# Tuning an antibody Fv against a winged helix-turn-helix domain

The target is a winged helix-turn-helix domain from Haloferacales: MYNPTNRSLGPLSGDAYEILLTAIEPSEGIAPEKALGNLREEGFSDGDAEFAIERLLLRGYLYEVDGELFITERAGSSSE

The starting Fv, with VH and VL each numbered sequentially: VH: EVQLVQSGAEVKKPGESLKISCKGSGYTFTLISIGWVRQMPGKGLEWMGFIFLPLNSTNYAPSFQGQVTISADKSISTAYLQWSSLKASDTAMYYCARSSLDESGRPRVSWGQGTLVTVSS VL: DIQMTQSPSSLSASVGDRVTITCRASQSIGSELAWYQQKPGKAPKLLIYAADILQSGVPSRFSGSGSGTDFTLTISSLQPEDFATYYCQQDDSAPLTFGQGTKVEIK

Folding the sequences together gives this model.
């Protein structure tokens, strides 16, 4: 998509991404309601959680298949 | 390919209700929101709020909370902006906007053509 | 709310000039900053997203830079069709907020 090493997510989306990395199993999807629930448990308001998910999709950190969310592999760089 | 088509211009009197629409067409993301933006005559852009389509949940800018209602009907790909009692200060151009991804997965923002609302005493 | 302060509010320049518009956020927004162009009677047009990524179809004379709180839109060689009002917008968190706009007039 694009290389995030020269750009940073904002604080909201960055925090959301870190939370979701621990909640989503590799190669498995997660229902949007569950992803939002994980964020709310970490203190996101409903609006902030919804907004963060949209940003992550638009920035390529997540992708959607059949209404489920997946972590994008190798987003931004050669990471481990 | 995403198009947002808004309902036509409105001329209203103070105290009247109004519901304007924004209908989307073309390929779209299901996990995306539709936002509303106000532009008062000769003034800048003001974000009013958005509706997150998957859950039909809304988020408003503080100055618009309780002043308007944002809603959507997903079955016809349409978002709405609604006033229960218009004021002369509601005279403005109203835009809807929607983010999406193009064929290469890059972000795009589509804007409706705008709906001019004139509220005259 | 994150407040966006744009400078200048208006400017007048000649064709070929380098034009710079700045935008400051009241708190860090990372690179979550968009630039829009709006011509009279038209909806805004996205020029730049993520602070420095040029939208498809936008001429390369437009560029963006910055992260955190300070951002810049540059037009390297102003053209007659660049007469417009330019807005920055943070899209880091709701409520989304716009700068007040910069009107660019061509002499």
């Amino acid at each position: 998509m694009y290389n995030p090493t020269n750009r940073s997510l904002g604080p909201l989306s960055g925090d959301a991404y870190e939370i979701l990395l621990t909640a989503i199993e590799p190669s498995e999807g997660i229902a949007p309601e569950k992803a939002l629930g994980n964020l709310r448990e970490e203190g996101f308001s409903d609006g902030d959680a919804e907004f963060a998910i949209e940003r992550l999709l638009l920035r390529g950190y997540l992708y959607e298949v059949d209404g489920e969310l997946f972590i994008t592999e190798r987003a931004g760089s050669s990471s481990e | 390919e995403v198009q947002l088509v808004q309902s036509g211009a409105e001329v209203k009197k103070p105290g009247e209700s109004l519901k304007i629409s924004c209908k989307g067409s073309g390929y779209t993301f299901t996990l995306i929101s539709i936002g509303w933006v106000r532009q008062m005559p000769g003034k800048g852009l003001e974000w009013m709020g958005f509706i997150f389509l998957p859950l039909n949940s809304t988020n408003y800018a503080p100055s618009f909370q309780g002043q308007v209602t944002i809603s959507a009907d997903k079955s016809i790909s349409t978002a709405y902006l609604q006033w229960s009692s218009l004021k002369a200060s509601d005279t403005a151009m109203y835009y809807c906007a929607r983010s999406s991804l193009d064929e290469s997965g890059r972000p795009r923002v589509s804007w409706g053509q705008g709906t001019l609302v004139t509220v005259s005493s | 709310d994150i407040q966006m302060t744009q400078s200048p509010s208006s400017l007048s320049a000649s064709v070929g000039d380098r034009v710079t518009i700045t935008c400051r956020a009241s708190q860090s927004i990372g690179s979550e900053l968009a630039w829009y162009q709006q011509k009279p009677g038209k909806a805004p047009k996205l020029l730049i997203y993520a602070a420095d990524i040029l939208q498809s179809g936008v001429p390369s004379r437009f560029s963006g830079s910055g992260s955190g709180t300070d951002f810049t839109l540059t037009i390297s060689s102003l053209q007659p069709e660049d007469f417009a009002t330019y807005y920055c917008q943070q899209d880091d968190s709701a409520p989304l907020t716009f700068g007040q706009g910069t009107k660019v007039e061509i002499k």

Every structure and outcome here is computed, and none is measured in an experiment.

## The heavy-chain loops

Trial 1, VH p.Leu55Asp, underperforms the starting design in silico. In CDR-H2, leucine rests against target Glu33 and Leu36. Aspartate gives up that packing and puts a negative charge near target Glu50, and either change could explain the setback in this background.

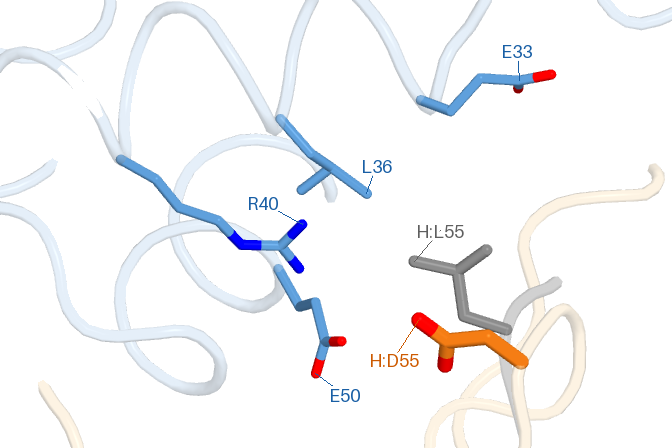
VH p.Leu55Asp near target Glu33, Leu36 and Glu50, with the old side chain gray, the new one orange and target residues blue. Here and below, any dashes link polar atoms that lie close in one sampled model; the text follows the consensus of the predictions, so the two can differ.

Trial 2 pairs VH p.Thr30Asn with VH p.Leu101Lys and also underperforms in silico. VH residue 30 only grazes target Glu64 either way. In CDR-H3, lysine keeps leucine's contact with target Leu58 and adds a hydrogen bond to the Leu57 backbone, so the contacts do not explain the decline.

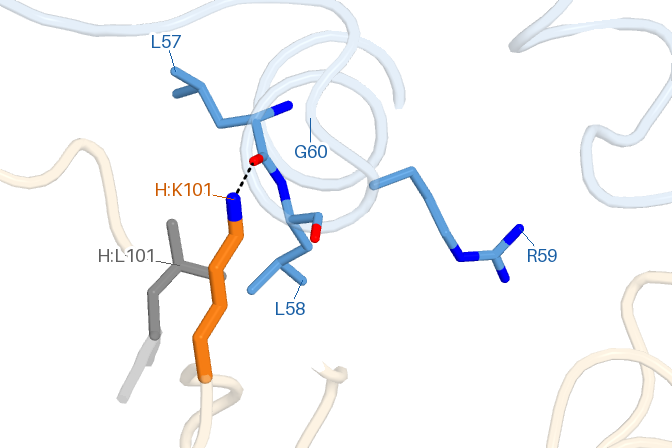
VH p.Leu101Lys beside target Leu57 and Leu58.

## The light chain along the target's N-terminal stretch

Trial 3, VL p.Glu32Gln with VL p.Asp91Thr, underperforms by a wide margin in silico. Originally, VL Glu32 in CDR-L1 forms salt bridges with target Arg55 and Arg59, while VL Asp91 in CDR-L3 also pairs with Arg55. With both acids neutralized, the Fv cannot be placed reliably. Lost charge pairing is a plausible cause, though the two mutations cannot be separated.

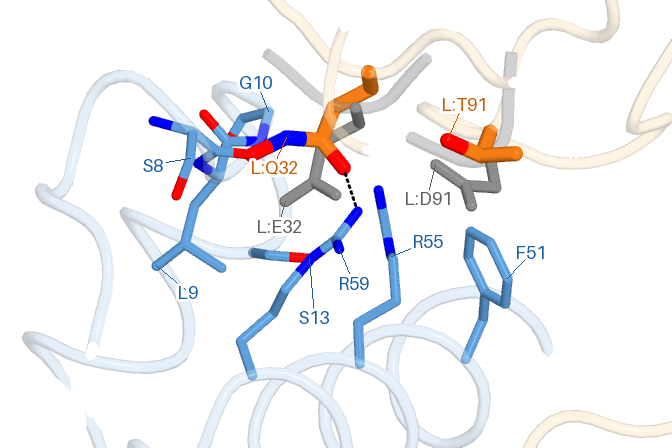
VL p.Glu32Gln and VL p.Asp91Thr with target Gly10, Arg55 and Arg59.

With VL p.Ile53Met and VL p.Asp92His, trial 4 greatly underperforms in silico. VL Ile53 in CDR-L2 starts out against target Tyr2 and Arg7, and VL Asp92 against target Gly10. The variant's pose is too uncertain to show what the flexible methionine or the bulkier histidine does there.

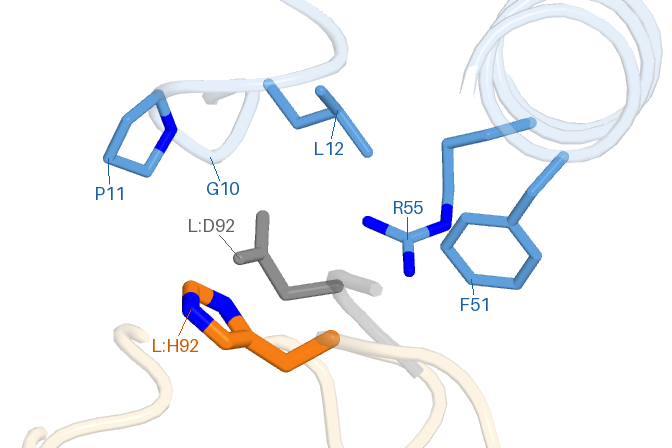
VL p.Asp92His with target Gly10, Pro11 and Leu12.

Trial 5 combines VH p.Thr30His and VL p.Asp92Glu and roughly matches the starting design in silico. The longer acid retains the contact with target Gly10 and reaches Leu12, touching it and hydrogen bonding to its backbone. The histidine, like threonine, merely brushes target Glu64. Neither mutation is kept.

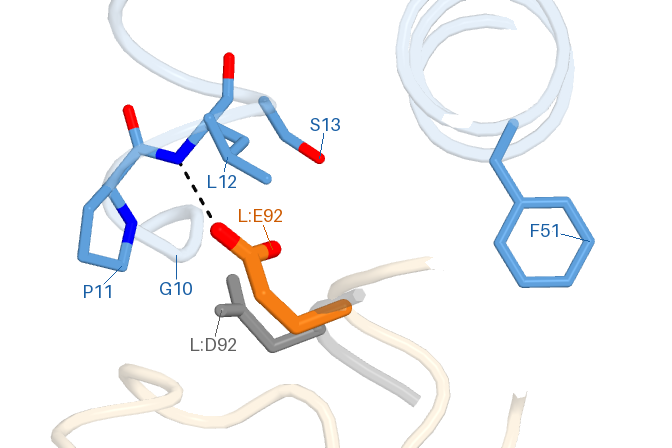
VL p.Asp92Glu alongside target Gly10 and Leu12.

## CDR-H2 and the loops around the Glu50 helix

In trial 6, VH p.Pro54Tyr outperforms the starting design in silico and becomes the running best. Proline makes no lasting contact from this CDR-H2 position. Tyrosine lies against target Pro32, Glu33 and Leu36 and hydrogen bonds to Glu33, while nearby VH Phe52 gains contacts with target Phe51 and Glu54. A ring tipped with a hydroxyl seems to suit this partly nonpolar, partly acidic patch.

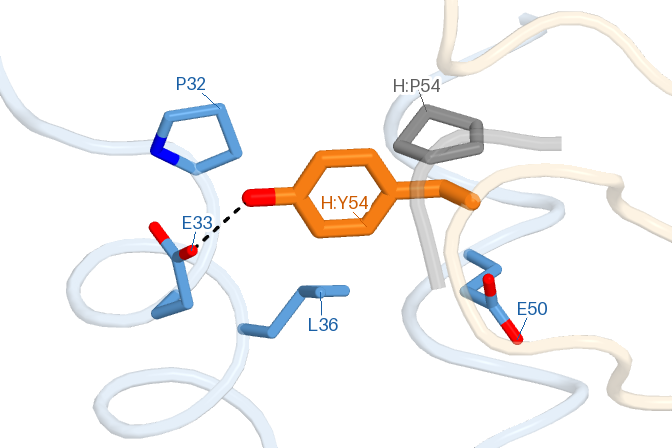
VH p.Pro54Tyr with target Pro32, Glu33 and Leu36.

Trial 7, VH p.Tyr54Trp plus VL p.Glu32Asp, underperforms the running best in silico. Tryptophan covers the same three target residues but lacks the hydrogen bond to Glu33. The shorter VL acid bonds to the target Gly10 backbone and keeps the Arg59 salt bridge, but loses the one to Arg55. Each conservative swap thus removes a polar interaction, and either might matter.

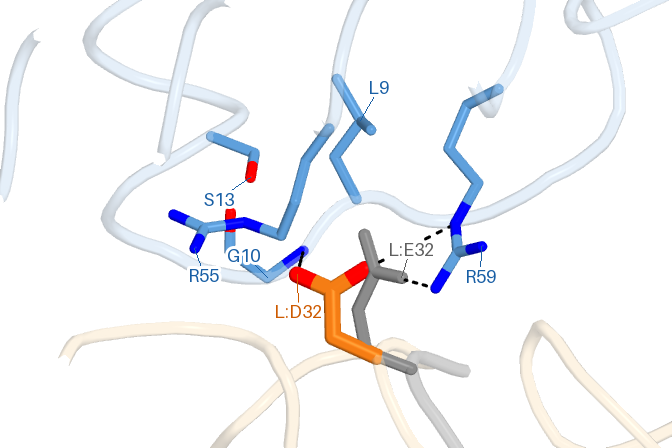
VL p.Glu32Asp with target Gly10, Arg55 and Arg59.

VH p.Leu101Gln and VL p.Tyr49Phe leave trial 8 about level with the running best in silico. Glutamine trades packing against target Leu58 for hydrogen bonds to the Leu57 and Leu58 backbones. In the VL framework, phenylalanine lies against target Arg55 and Arg59, whereas tyrosine only skims target Tyr2. The pair is not carried forward.

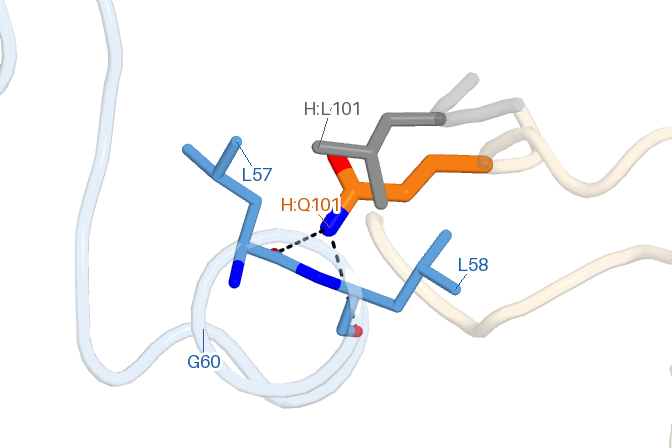
VH p.Leu101Gln beside target Leu57 and Leu58.

Trial 9 joins VH p.Leu55Asp to VL p.Ala94Pro and outperforms in silico, so both enter the running best. In CDR-L3, proline settles against target Phe51, which alanine hardly reaches. The aspartate gives up packing against target Leu36 and Glu50 and again sits near Glu50's like charge. Trial 1 makes proline the tempting explanation, but it is not tested alone, and the aspartate now has VH Tyr54 as a neighbor.

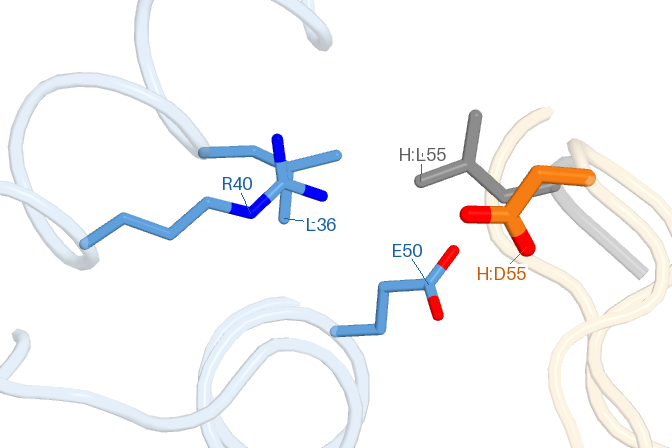
VH p.Leu55Asp near target Leu36, Arg40 and Glu50.

## CDR-H1, CDR-L1 and their neighbors

Trial 10, VH p.Leu31Asn, sharply underperforms in silico. This CDR-H1 leucine nestles against target Pro32 and Ile53, while asparagine finds no stable partner. The backbone hydrogen bond from VH Ser33 to target Glu54 also disappears. Because the mutation stands alone, it is good evidence that this nonpolar patch prefers a hydrophobic side chain.

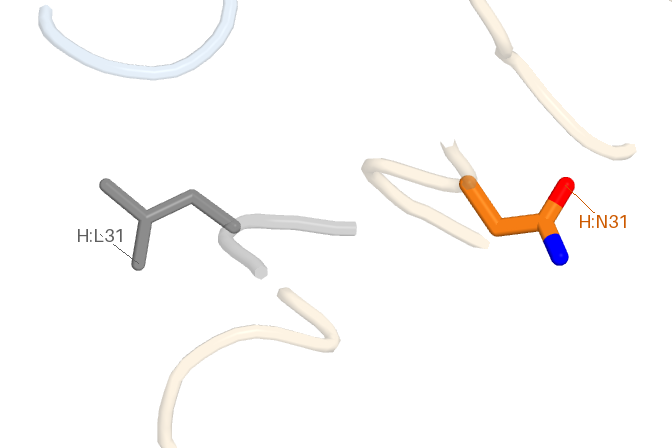
VH p.Leu31Asn, with the old binder laid onto the new pose and no target residue close enough to draw.

Trial 11 introduces VL p.Gly30Arg and VL p.Glu32Lys and underperforms heavily in silico. The glycine lightly touches target Ser8 through Gly10, and the glutamate bonds to the Gly10 backbone and bridges Arg55 and Arg59. No dependable pose emerges for the variant. Repulsion between the new positive charges and the target's arginines is a reasonable inference.

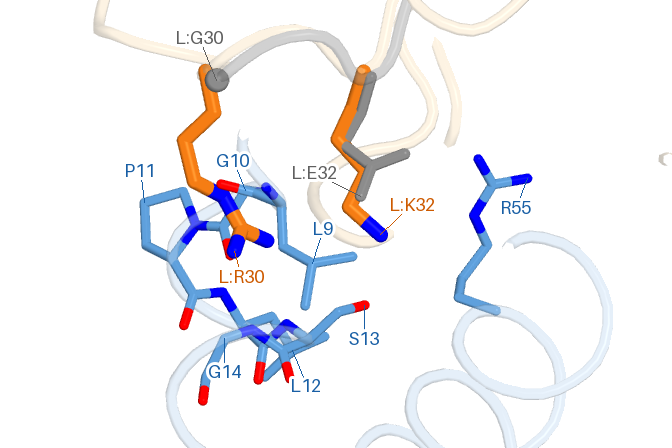
VL p.Glu32Lys and VL p.Gly30Arg, laid onto the earlier design's pose, with target Leu9, Gly10 and Arg55.

In trial 12, VH p.Tyr54Met with VL p.Ser93Val underperforms in silico. Methionine only brushes target Pro32 and Leu36, where tyrosine makes solid contact. Valine touches target Leu12 just as serine does. The contacts point toward the lost ring, although valine may share responsibility.

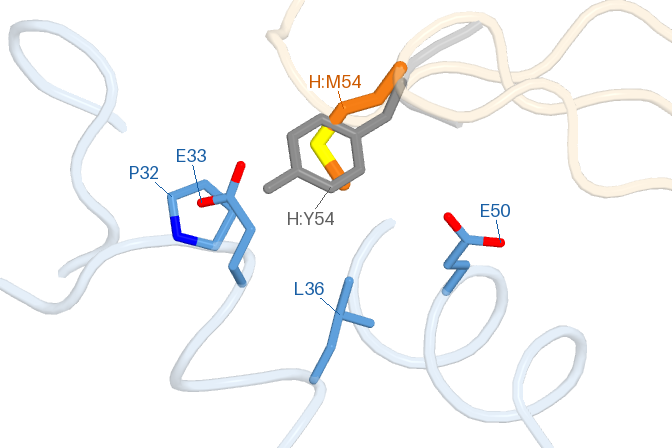
VH p.Tyr54Met with target Pro32, Glu33 and Leu36.

## Around target Arg55 and Pro32

Trial 13, VH p.Ile32Ser with VL p.Asp91Leu, outperforms in silico, and both mutations join the running best. VH residue 32 stays at the fringe of target Glu54. VL Leu91 loses the salt bridge and backbone hydrogen bond to target Arg55 but still lies against it. Meanwhile, VL Glu32 gains a hydrogen bond to target Ser13, and VL Ala50 meets target Arg59. Arginine has a nonpolar stem, so leucine may suffice while VL Glu32 pairs with the charge. Neither mutation can be credited alone.

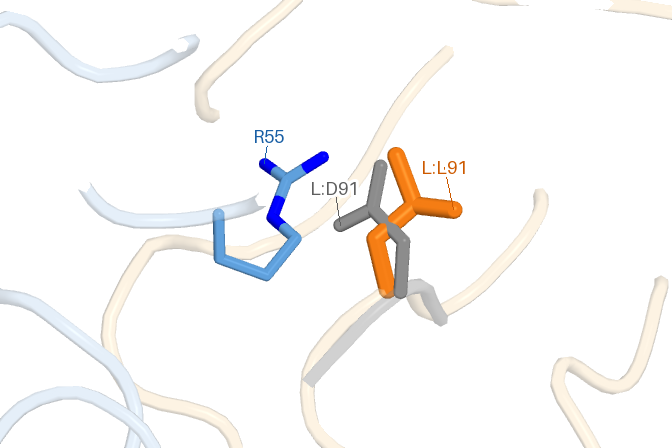
VL p.Asp91Leu beside target Arg55.

VH p.Asp55Phe, in trial 14, underperforms the running best by a large margin in silico. Phenylalanine removes the like charge near target Glu50 and contacts Pro32, Leu36, Glu50 and Ile53. However, VH Phe29 loses target Leu57 and Leu58, and VH Thr30 loses target Pro32. The bulky ring may win its contacts at the expense of CDR-H1.

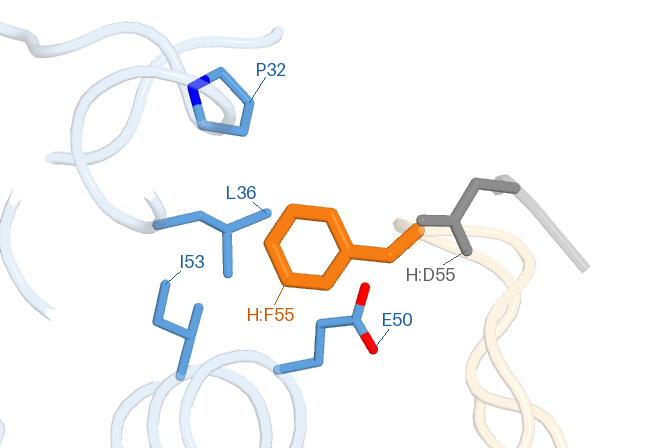
VH p.Asp55Phe with target Pro32, Leu36, Glu50 and Ile53, the old binder laid onto the new pose.

Trial 15 tests VH p.Thr30Ile with VH p.Ser32Arg and underperforms in silico. By now, VH Thr30 touches target Pro32 and hydrogen bonds to Glu64 through both backbone and side chain. Isoleucine, which has no hydroxyl, holds none of these contacts, and the arginine only skims target Glu54 and Leu57. The missing threonine bonds probably contribute.

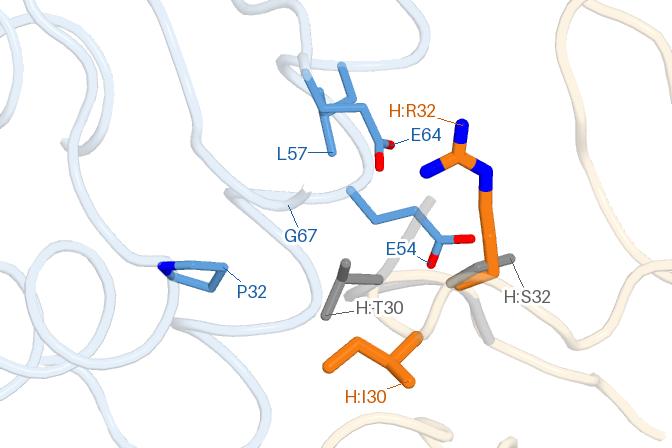
VH p.Thr30Ile and VH p.Ser32Arg with target Pro32, Glu54, Leu57 and Glu64.

## CDR-H3 and the light-chain loops

Trial 16, VH p.Ser99Gln plus VL p.Asp92Ser, performs about as well as the running best in silico. Glutamine preserves the contact with target Leu58 and adds a hydrogen bond to Arg55. The VL serine sits more loosely by target Gly10, and VL Glu32 loses its bonds to target Gly10 and Ser13. Gains and losses may cancel, and neither mutation is retained.

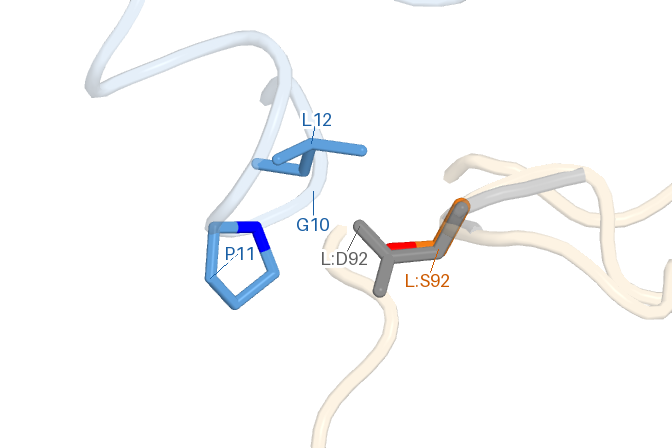
VL p.Asp92Ser with target Gly10, Pro11 and Leu12.

With VL p.Glu32His and VL p.Asp52Ala, trial 17 underperforms in silico. Histidine hydrogen bonds to target Arg55 and the Leu9 backbone but replaces neither of glutamate's salt bridges. Alanine removes another, to target Arg7. The pose shifts and the VH contacts rearrange, plausibly because the light chain loses its charge pairing.

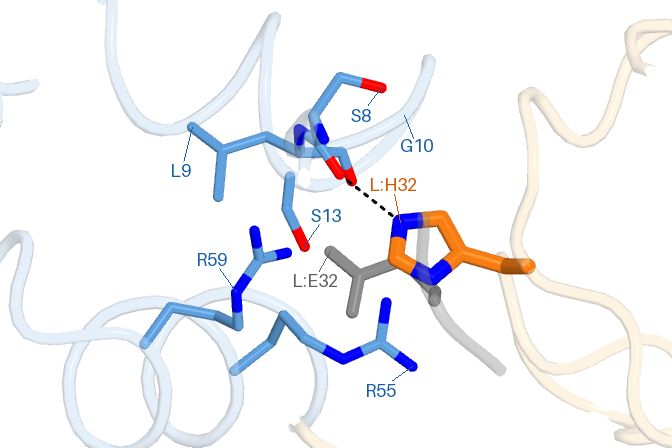
VL p.Glu32His with target Leu9, Arg55 and Arg59.

Trial 18 pairs VH p.Ser99Ala with VL p.Ser31Gly and roughly ties the running best in silico. Alanine still touches target Leu58. Glycine drops the packing against target Arg7 but keeps the backbone-to-backbone hydrogen bond with Ser8, which needs no side chain. Neither serine hydroxyl appears essential, and the running best is unchanged.

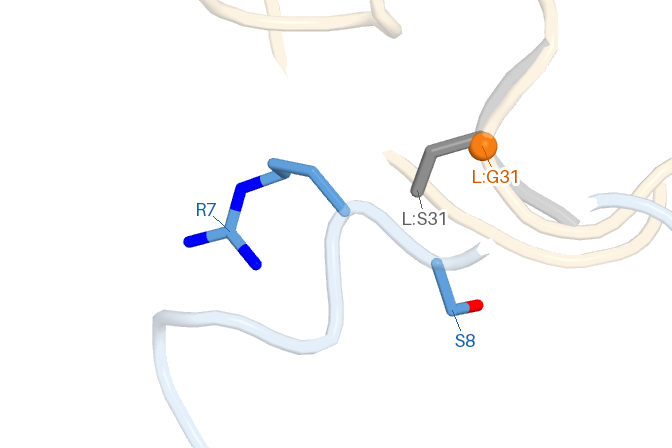
VL p.Ser31Gly beside target Arg7 and Ser8.

## The whole interface

The overall best comes from trial 13 and far outperforms the start in silico, with a confidently predicted interface. It carries VH p.Ile32Ser, p.Pro54Tyr and p.Leu55Asp, together with VL p.Asp91Leu and p.Ala94Pro.

Its sequence is: VH: EVQLVQSGAEVKKPGESLKISCKGSGYTFTLSSIGWVRQMPGKGLEWMGFIFLYDNSTNYAPSFQGQVTISADKSISTAYLQWSSLKASDTAMYYCARSSLDESGRPRVSWGQGTLVTVSS VL: DIQMTQSPSSLSASVGDRVTITCRASQSIGSELAWYQQKPGKAPKLLIYAADILQSGVPSRFSGSGSGTDFTLTISSLQPEDFATYYCQQLDSPPLTFGQGTKVEIK

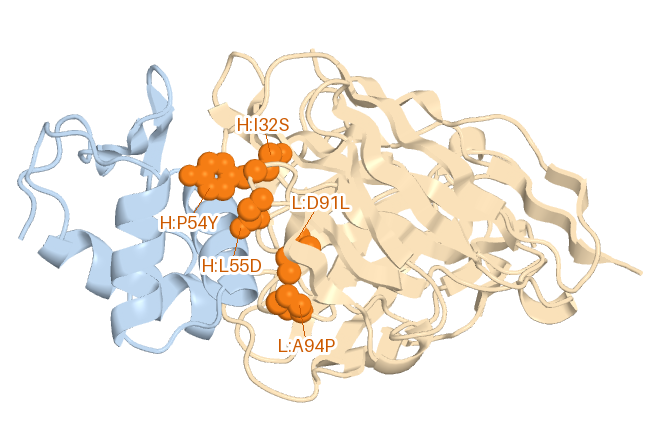
The final complex, with the target pale blue, the binder pale orange and side chains that differ from the start as orange spheres.

On the light chain, the predictions favor acids facing the target's arginines: VL Glu32, long enough to reach both Arg55 and Arg59, and VL Asp52 opposite Arg7. Nonpolar side chains fit alongside them, with VL Leu91 against target Arg55 and VL Pro94 and Leu96 against target Phe51. All the VL mutations come in paired trials, so these individual preferences are inferred.

On the heavy chain, the clearest predicted preferences are a hydrophobic VH Leu31 against target Pro32 and Ile53, and a VH Tyr54 that can hydrogen bond to target Glu33. Small hydroxyl side chains, VH Thr30 and Ser33, bond to target Glu64 and Glu54 respectively, while VH Phe29 and Phe52 cover the helix running from target Glu50 to Leu58.

The predictions argue against neutralizing or reversing the charge at VL residue 32, putting a small polar side chain at VH residue 31, or placing a bulky ring at VH residue 55. They favor new contacts that leave the main existing ones in place, and an extra hydrogen bond alone is no guarantee of a better design.